How a Small Helical Binder Meets a Spore Coat Protein

Target, a CotY/CotZ family spore coat protein from Bacillaceae: MGNRERDPLGCICFELEQVLYEQNQISGSEFQYVSNPFGMDTIPLILYHSSNCHKPFKASCFNNDNCLTSMFFRIEHLDLDTCCAVFSLLKPVDMDGCQVDCDDLYTLVKTGCCIKVDLSCIFAFTPLPPKIVNRALPIIEPKC
Starting design, a 63-residue minibinder: SEEESIKRLKKKAKEQGFPEKSYPYIIRLFLVQIIFFDDDGDDVDDIIDKTIKKFRKWIQRKN

In silico complex, binder last:
């Protein structure tokens, strides 16, 4: 009787499939003659774990010399059979490229540092505007 | 609206002597600030002022 009626947590898996689809569309592979016209290839995500729905989920992964911890993610892969997803961490940086919290956030930098997440543990997610990813850092120009 | 807020931001930046080449960076910083710090108690002008203050501090640190 009715495995077709999913509990509310099943909707996260379905909705993140849509996010992955839309992210692939904005990456501009459809028109090979035009680079991404908006310079966008990432829909950043904030995730909320079911056990602490009031705080964004933060994860850590290693790259090179550092342990990177962030609350910002790019979905890389989704397995609908298991509802497990691979996310890469996005590094929040200020105008100097130094990692910061939201207060001084200027842009999100793609890192390629990945984690695997069981989406049954995710209560909610918030997509953010792609335009805040990979912004060029300001070069110190003569002010006048 | 976002467009109106950006106009007010540019006007404030011009009043404070920022060159037009810096406006894209000030706008980018502002849009992130709106996403994360727009609450019911703060109006857009407060966020504009905070953004410009942050950019001025960054400029002063860089010379």
């Amino acid at each position: 009787m009715g495995n077709r009626e999913r509990d509310p947590l099943g909707c996260i898996c379905f909705e993140l499939e849509q996010v992955l689809y839309e992210q692939n569309q904005i990456s501009g592979s459809e028109f090979q003659y035009v680079s991404n016209p908006f310079g966008m290839d990432t829909i950043p995500l904030i995730l909320y774990h079911s056990s602490n729905c009031h705080k964004p989920f933060k994860a850590s992964c290693f790259n090179n010399d550092n342990c990177l911890t962030s609350m910002f993610f790019r979905i890389e892969h989704l397995d609908l059979d298991t509802c497990c997803a691979v996310f890469s961490l996005l590094k929040p940086v200020d105008m100097d490229g130094c990692q910061v919290d939201c207060d001084d956030l200027y842009t999100l930098v793609k890192t390629g540092c990945c984690i695997k997440v069981d989406l049954s543990c995710i209560f909610a997610f918030t997509p953010l505007p792609p335009k805040i990813v990979n912004r060029a850092l300001p070069i110190i120009e003569p002010k006048c | 609206s976002e467009e109106e807020s950006i106009k007010r931001l540019k006007k404030k930046a011009k009043e404070q002597g920022f060159p037009e080449k810096s406006y894209p960076y000030i706008i980018r910083l502002f849009l992130v600030q709106i996403i994360f710090f727009d609450d019911d108690g703060d109006d857009v002008d407060d966020i504009i002022d905070k953004t410009i203050k942050k950019f001025r501090k960054w400029i002063q640190r860089k010379n």

The site on the target is mixed. Phe72, Cys102, Leu105 and Leu128 form a greasy patch, with Met95, Tyr106 and Pro138 offering more nonpolar surface. Asp96, Asp103 and Asp104 supply negative charge, while Lys131, Arg135 and Lys143 supply positive charge. The binder covers this mainly with its second and third helices, and Glu2 on the first helix pairs with Lys131. Everything here, structures and outcomes alike, comes from computation: none of these proteins was made or tested, and every binding effect is a prediction. Each mutant is compared with the template, the best design so far, which at first is the starting design.

1. What if the third helix carries Lys54His, with Asn63Ser at the tail? This mutant scores far below the template, which stays as it was. Lys54 forms salt bridges with the target's Asp103 and Asp104 and hydrogen-bonds to the backbone of Asp103; Asn63 only grazes Lys143. The model can't place the mutant reliably, so its new contacts are unknown. A likely reason is that histidine, shorter and mostly neutral, replaces lysine's charge poorly, though the two edits aren't separated.

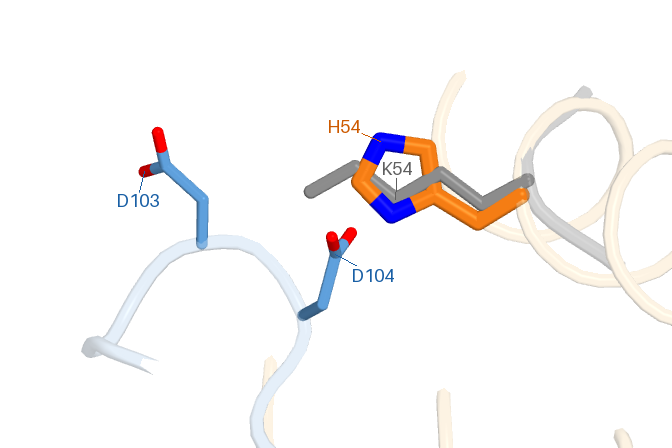
Lys54His beside the target's Asp103 and Asp104, with the old side chain in gray, the new one in orange and the target in blue. Only one of the repeated predictions is pictured each time, with dashes for its possible hydrogen bonds; the text goes by what most predictions agree on, which may be fewer bonds.

2. How does the second helix take four edits at once: Tyr25Arg, Arg28Gly, Leu29Met and Phe36Lys? Badly: the mutant is predicted to bind much more weakly, and the template is kept. Tyr25 rests on the target's Pro138, Arg28 on Tyr106 and Arg135, Leu29 on Met95 and Tyr106, and Phe36 on Phe72, Cys102 and Leu105. No trustworthy arrangement replaces these. Lys36 would put a charge among greasy residues, a plausible cause, but the blame can't be divided.

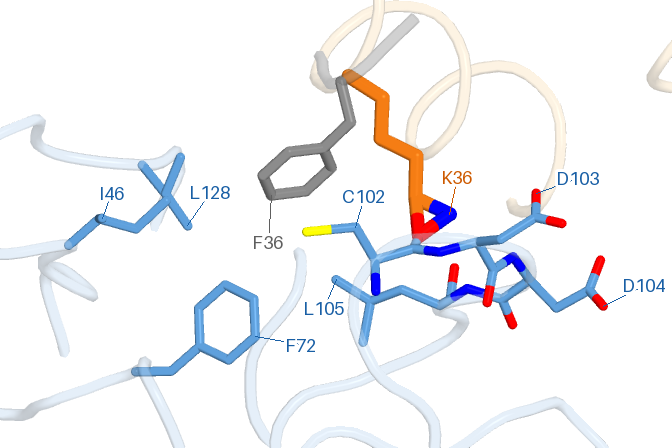
Phe36Lys among the target's Phe72, Cys102, Leu105 and Leu128.

3. Does more nonpolar surface suit this helix, through Lys21Leu, Arg28Leu, Leu29Met and Phe37Trp? The prediction is strongly harmful, and none of the four is carried forward. Lys21 has a salt bridge with the target's Glu141, which leucine cannot form. Arg28 touches Tyr106 and Arg135, Leu29 touches Met95 and Tyr106, and Phe37 lies on Cys102 and Asp103. The mutant's binding mode is unclear, so the loss at Lys21 is only one possible contributor.

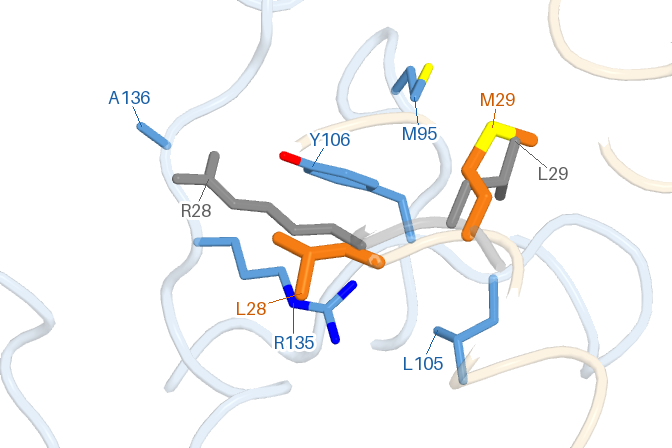
Arg28Leu and Leu29Met near the target's Met95, Tyr106 and Arg135.

4. What do Arg28Asp, Leu31Ile and Lys62His do together? This mutant scores above the template and replaces it, so all three edits are carried forward. Arg28 sat near the target's Arg135, like charge beside like. Asp28 keeps the contacts with Tyr106 and Arg135 and the hydrogen bond from its own backbone to Arg135, and adds a salt bridge. Ile31 now rests on Lys131, and His62 trades a salt bridge with Asp96 for a hydrogen bond. Swapping repulsion for attraction at position 28 probably helps, but the edits were not tried singly.

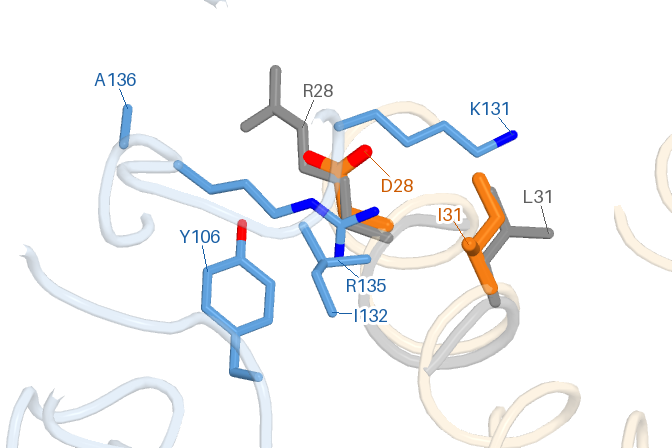
Arg28Asp and Leu31Ile facing the target's Tyr106, Lys131 and Arg135.

5. Can Tyr25Leu and Phe37Met stand in for two aromatic rings? They are predicted to be harmless, scoring about level with the template, which doesn't change. Leu25 keeps Pro138 and also meets the target's Met95 and Tyr106, while Met37 loses the contacts Phe37 had with Cys102 and Asp103. Elsewhere, Asp28 and Leu29 let go of Tyr106, and Trp58 lets go of Ile140. Gains and losses may simply cancel.

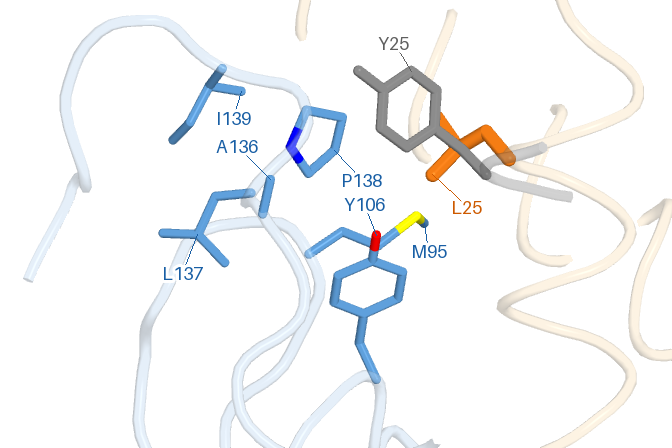
Tyr25Leu by the target's Met95, Tyr106 and Pro138.

6. What follows from Tyr25Lys, Asp28Asn, Leu29Tyr and Phe37Leu? A far lower score than the template, which remains in place. In the template, Tyr25 covers the target's Pro138, Asp28 pairs with Arg135, Leu29 lies against Met95 and Tyr106, and Phe37 meets Cys102 and Asp103. The mutant has no dependable pose to compare. Asparagine is close to aspartate in size but has no charge, so losing the pairing with Arg135 may matter, alongside three other changes.

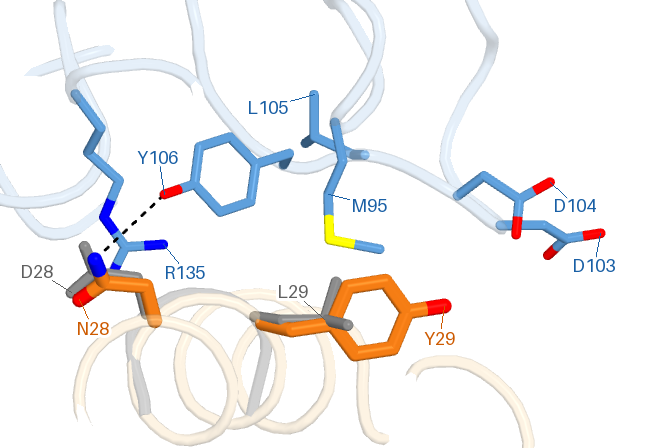
Leu29Tyr and Asp28Asn near the target's Met95, Tyr106 and Arg135.

7. How do Leu29Ala, Ile31Lys, Phe36Met and Lys50Arg fare? The mutant is predicted to be very harmful, and the template holds. Leu29 touches the target's Met95 and Tyr106, Ile31 touches Lys131, and Phe36 fills the patch of Phe72, Cys102, Leu105 and Leu128; Lys50 has no lasting contact. With the mutant's placement uncertain, one reasonable suspect is Lys31, which would bring positive charge towards the target's own Lys131.

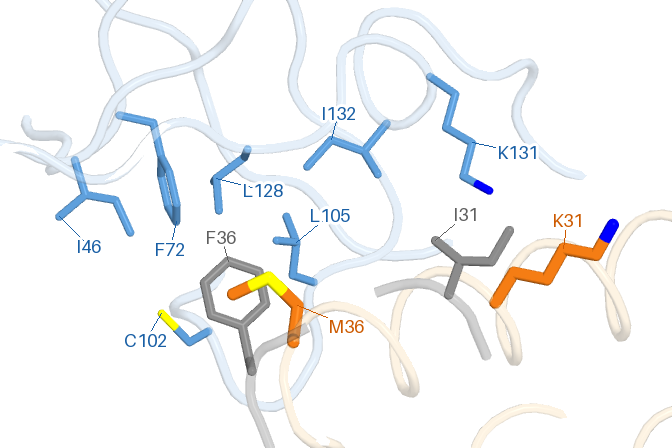
Phe36Met and Ile31Lys near the target's Phe72, Leu105, Leu128 and Lys131.

8. Does the helix accept a different set of nonpolar shapes: Tyr25Ile, Leu29Val and Ile31Trp? Not according to the model, which ranks this mutant far below the template, so nothing carries over. Tyr25 rests on the target's Pro138, Leu29 on Met95 and Tyr106, and Ile31 on Lys131. All three replacements are nonpolar, so the problem may be size, with valine smaller and tryptophan much larger than what they replace. No clear pose is available to confirm it.

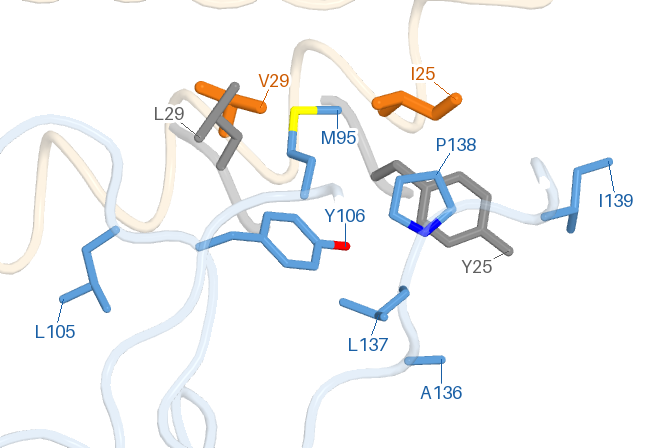
Tyr25Ile and Leu29Val by the target's Met95, Tyr106 and Pro138.

9. What changes with Tyr25Phe and Val32Thr? The mutant is predicted to bind more tightly and becomes the template, carrying both edits. Phe25 keeps Pro138 and adds the target's Leu137. Val32 touched Leu105 and Ile132; Thr32 keeps Leu105 and hydrogen-bonds to Arg135 and to the backbone of Tyr106. His62 gains Lys143, while His62 and Trp58 both leave Ile140. Threonine's added polarity is a likely benefit, although the pair was tested only together.

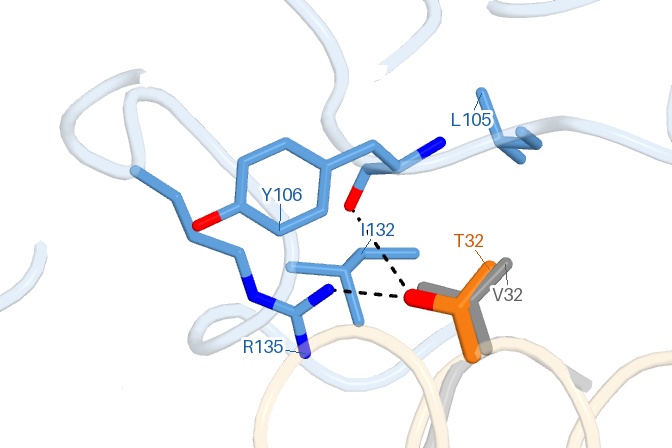
Val32Thr near the target's Leu105, Tyr106 and Arg135.

10. And Leu29Phe, Gln33Arg, Asp40Glu and Arg56Lys? This mutant also scores above its template and takes over, with all four edits kept. Phe29 holds the target's Met95 and Tyr106 and extends to Asp104 and Leu105. Arg33 keeps Gln33's hydrogen bond to the backbone of Asp103 and adds a salt bridge with that residue. Positions 40 and 56 have no lasting contact before or after. Asp28 loses its salt bridge with Arg135, and Lys54 its hydrogen bond to Asp103. The wider aromatic surface and the new charge pair plausibly outweigh those losses.

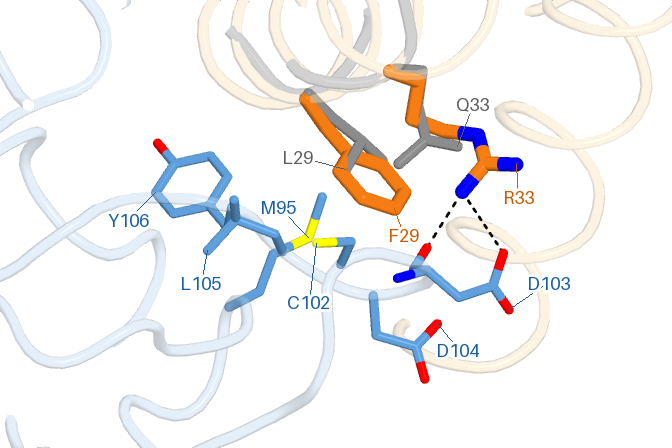
Leu29Phe and Gln33Arg over the target's Met95, Asp103, Asp104 and Tyr106.

11. Are slimmer side chains enough at Ile35Val and Phe36Leu? The result is roughly a tie, so the template stays. Val35 keeps the target's Pro129 and adds Ile132, whereas Leu36 keeps Cys102 and Leu105 but gives up Phe72 and Leu128. Asp28 regains its salt bridge with Arg135, Thr32 touches Tyr106, and Phe29 leaves Asp104. Both new residues are still nonpolar, which may be why this pair is tolerated.

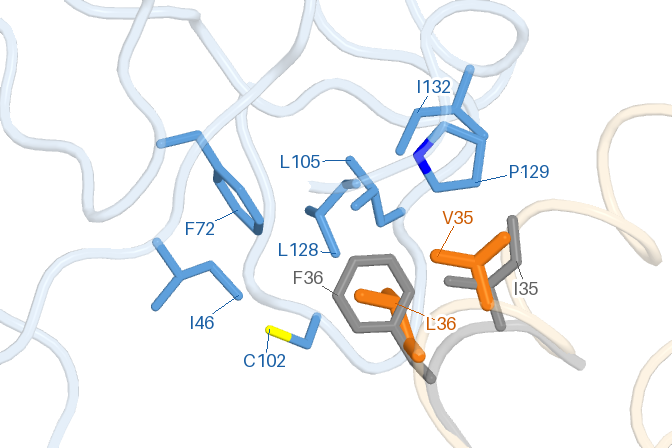
Phe36Leu and Ile35Val near the target's Phe72, Leu105, Leu128 and Pro129.

12. What becomes of the site with Asp28Phe, Phe29Leu and His62Ile? The mutant is predicted to bind far more weakly, and the template is unchanged. Asp28 touches the target's Tyr106 and Arg135, Phe29 spans Met95 to Tyr106, and His62 hydrogen-bonds to Asp96 and Lys143. The new contacts can't be read with confidence. Isoleucine's side chain cannot hydrogen-bond, so a loss at position 62 is likely, but its share is unknown.

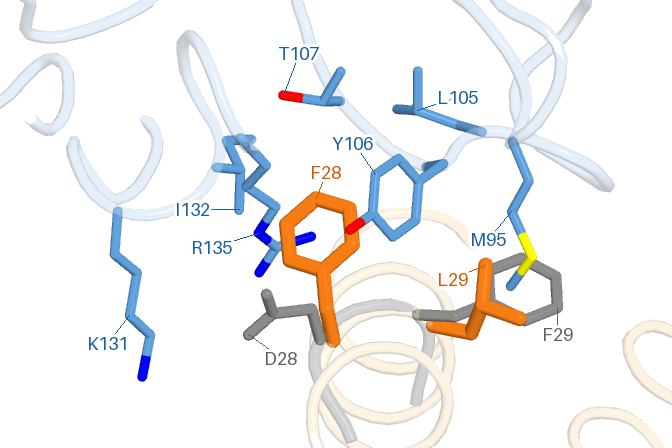
Asp28Phe and Phe29Leu, laid onto the earlier design's pose, near the target's Met95, Tyr106 and Arg135.

13. What do Glu2Tyr and Ile35Ser do to the edges of the interface? They are predicted to be severely harmful together, and neither is kept. Glu2 has a salt bridge with the target's Lys131; Tyr2 has no lasting contact. Ser35 still touches Pro129, as Ile35 did. Losing the charge pair probably costs something, but these contacts alone don't explain so large a drop.

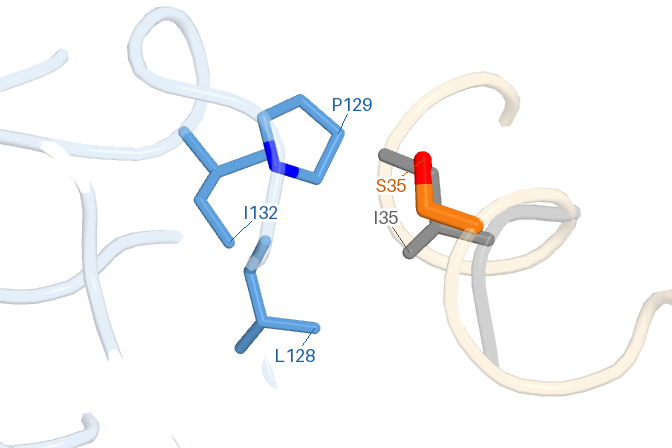
Ile35Ser near the target's Leu128, Pro129 and Ile132.

14. How does the template respond to Phe25Leu, Asp28Thr, Arg33Met and Arg61Tyr? With a steep fall in score, so it stays as it was. Phe25 covers the target's Ala136, Leu137 and Pro138, Asp28 touches Tyr106 and Arg135, Arg33 pairs with Asp103, and Arg61 pairs with Asp96. The mutant's own contacts are unresolved. Two positive charges that face acidic residues are gone, which could well weaken binding, yet four edits share the result.

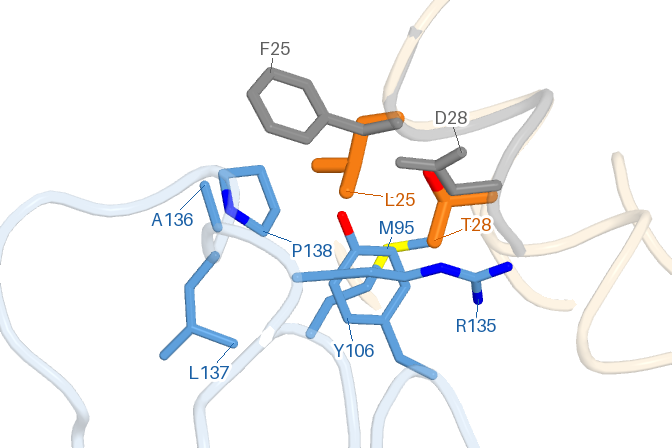
Phe25Leu and Asp28Thr, laid onto the earlier design's pose, near the target's Tyr106, Arg135 and Pro138.

15. Would Phe25Trp, Asp28Thr and Phe37Tyr preserve the fit? The model says no by a wide margin, and the template survives. Phe25 lies on the target's Ala136, Leu137 and Pro138, Asp28 on Tyr106 and Arg135, and Phe37 on Asp103. Positions 25 and 37 stay aromatic, so the loss of negative charge beside Arg135 is one candidate cause. Without a reliable pose, tryptophan's extra bulk can't be ruled out.

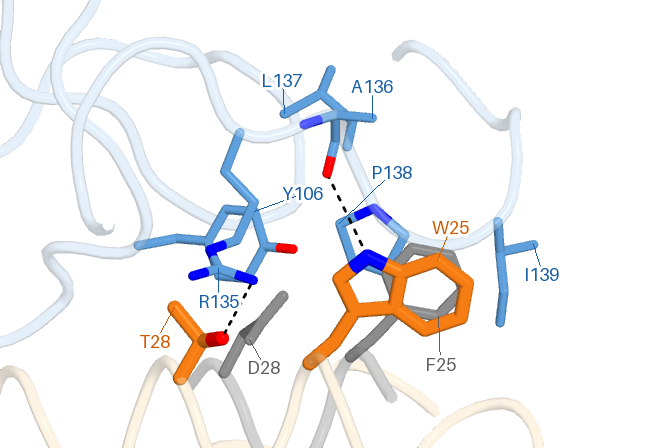
Phe25Trp and Asp28Thr near the target's Arg135, Leu137 and Pro138.

16. What is the effect of Glu2Asp, Arg33Leu and Phe36Leu? Strongly harmful, by prediction, and the template is retained. Glu2 pairs with the target's Lys131, Arg33 with Asp103, and Phe36 fills the patch around Phe72 and Leu128. Asp2 keeps its negative charge, and Leu36 was tolerated alongside Val35, so suspicion leans towards Leu33, which cannot pair with Asp103. That remains an inference, as the mutant's pose is uncertain.

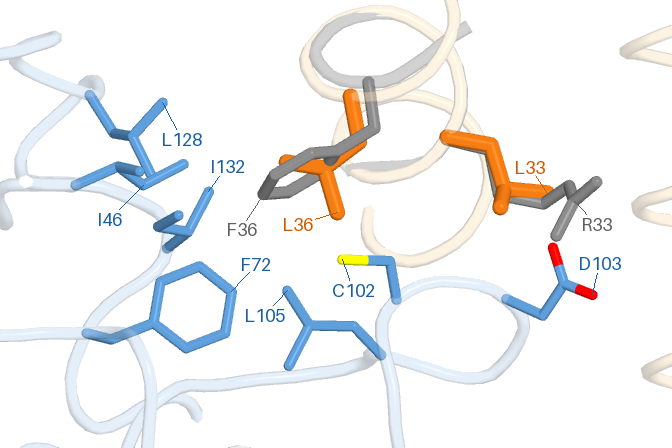
Phe36Leu and Arg33Leu near the target's Phe72, Asp103, Leu105 and Leu128.

17. Finally, what of Glu2Asp, Phe25Leu, Phe29Leu and Arg33Ile? This mutant too lands far below the template, and none of its edits is adopted. It changes Glu2, which pairs with the target's Lys131; Phe25, on Ala136, Leu137 and Pro138; Phe29, on Met95, Asp104, Leu105 and Tyr106; and Arg33, paired with Asp103. No convincing pose emerges. Less aromatic surface and a missing positive charge probably both hurt, in proportions that can't be told.

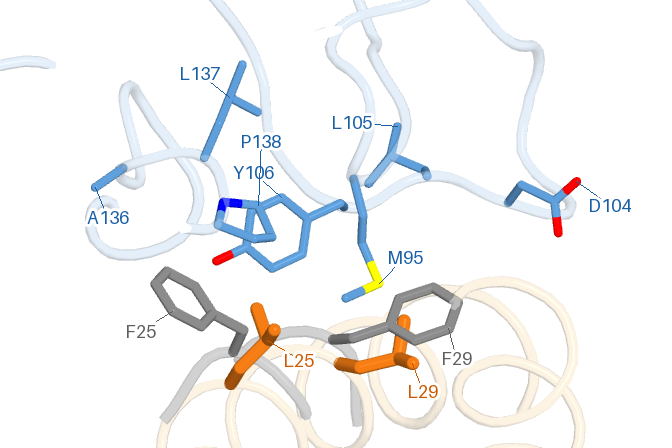
Phe25Leu and Phe29Leu near the target's Met95, Tyr106, Leu137 and Pro138.

The best design overall is therefore the mutant from the tenth trial, which ranks far above the starting design and has a confidently predicted interface. It carries Tyr25Phe, Arg28Asp, Leu29Phe, Leu31Ile, Val32Thr, Gln33Arg, Asp40Glu, Arg56Lys and Lys62His.

Final design: SEEESIKRLKKKAKEQGFPEKSYPFIIDFFITRIIFFDDEGDDVDDIIDKTIKKFKKWIQRHN

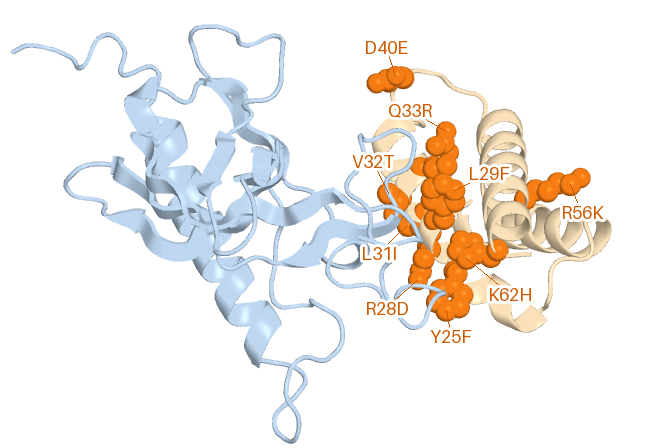
The whole final complex, with the target in pale blue, the binder in pale orange and the side chains that differ from the start as orange spheres.

What does this target want from a binder? The predictions favor a nonpolar centre ringed by matched charges. Binder positions 25, 29 and 36 carry much of the centre. Phenylalanine is in the best design at all three; leucine is sometimes tolerated at 25 and 36, and served at 29 in earlier templates. Lysine at 25 or 36 appears only in mutants that fail. Position 35 takes isoleucine or valine, and serine there is doubtful.

Around the centre, charge should oppose charge. Aspartate at 28 suits the target's Arg135, and every neutral replacement there sits in a failed mutant. Arginine at 33 suits Asp103, and its nonpolar replacements all fail in company. Lysine at 54 and arginine at 61 answer the acidic residues, while glutamate at 2 answers Lys131. Threonine at 32 and histidine at 62 add hydrogen bonds. Position 31 does best with isoleucine, near Lys131, and lysine or tryptophan there looks risky. Because nearly every edit was tried in company, these are leanings of the model, best checked one change at a time.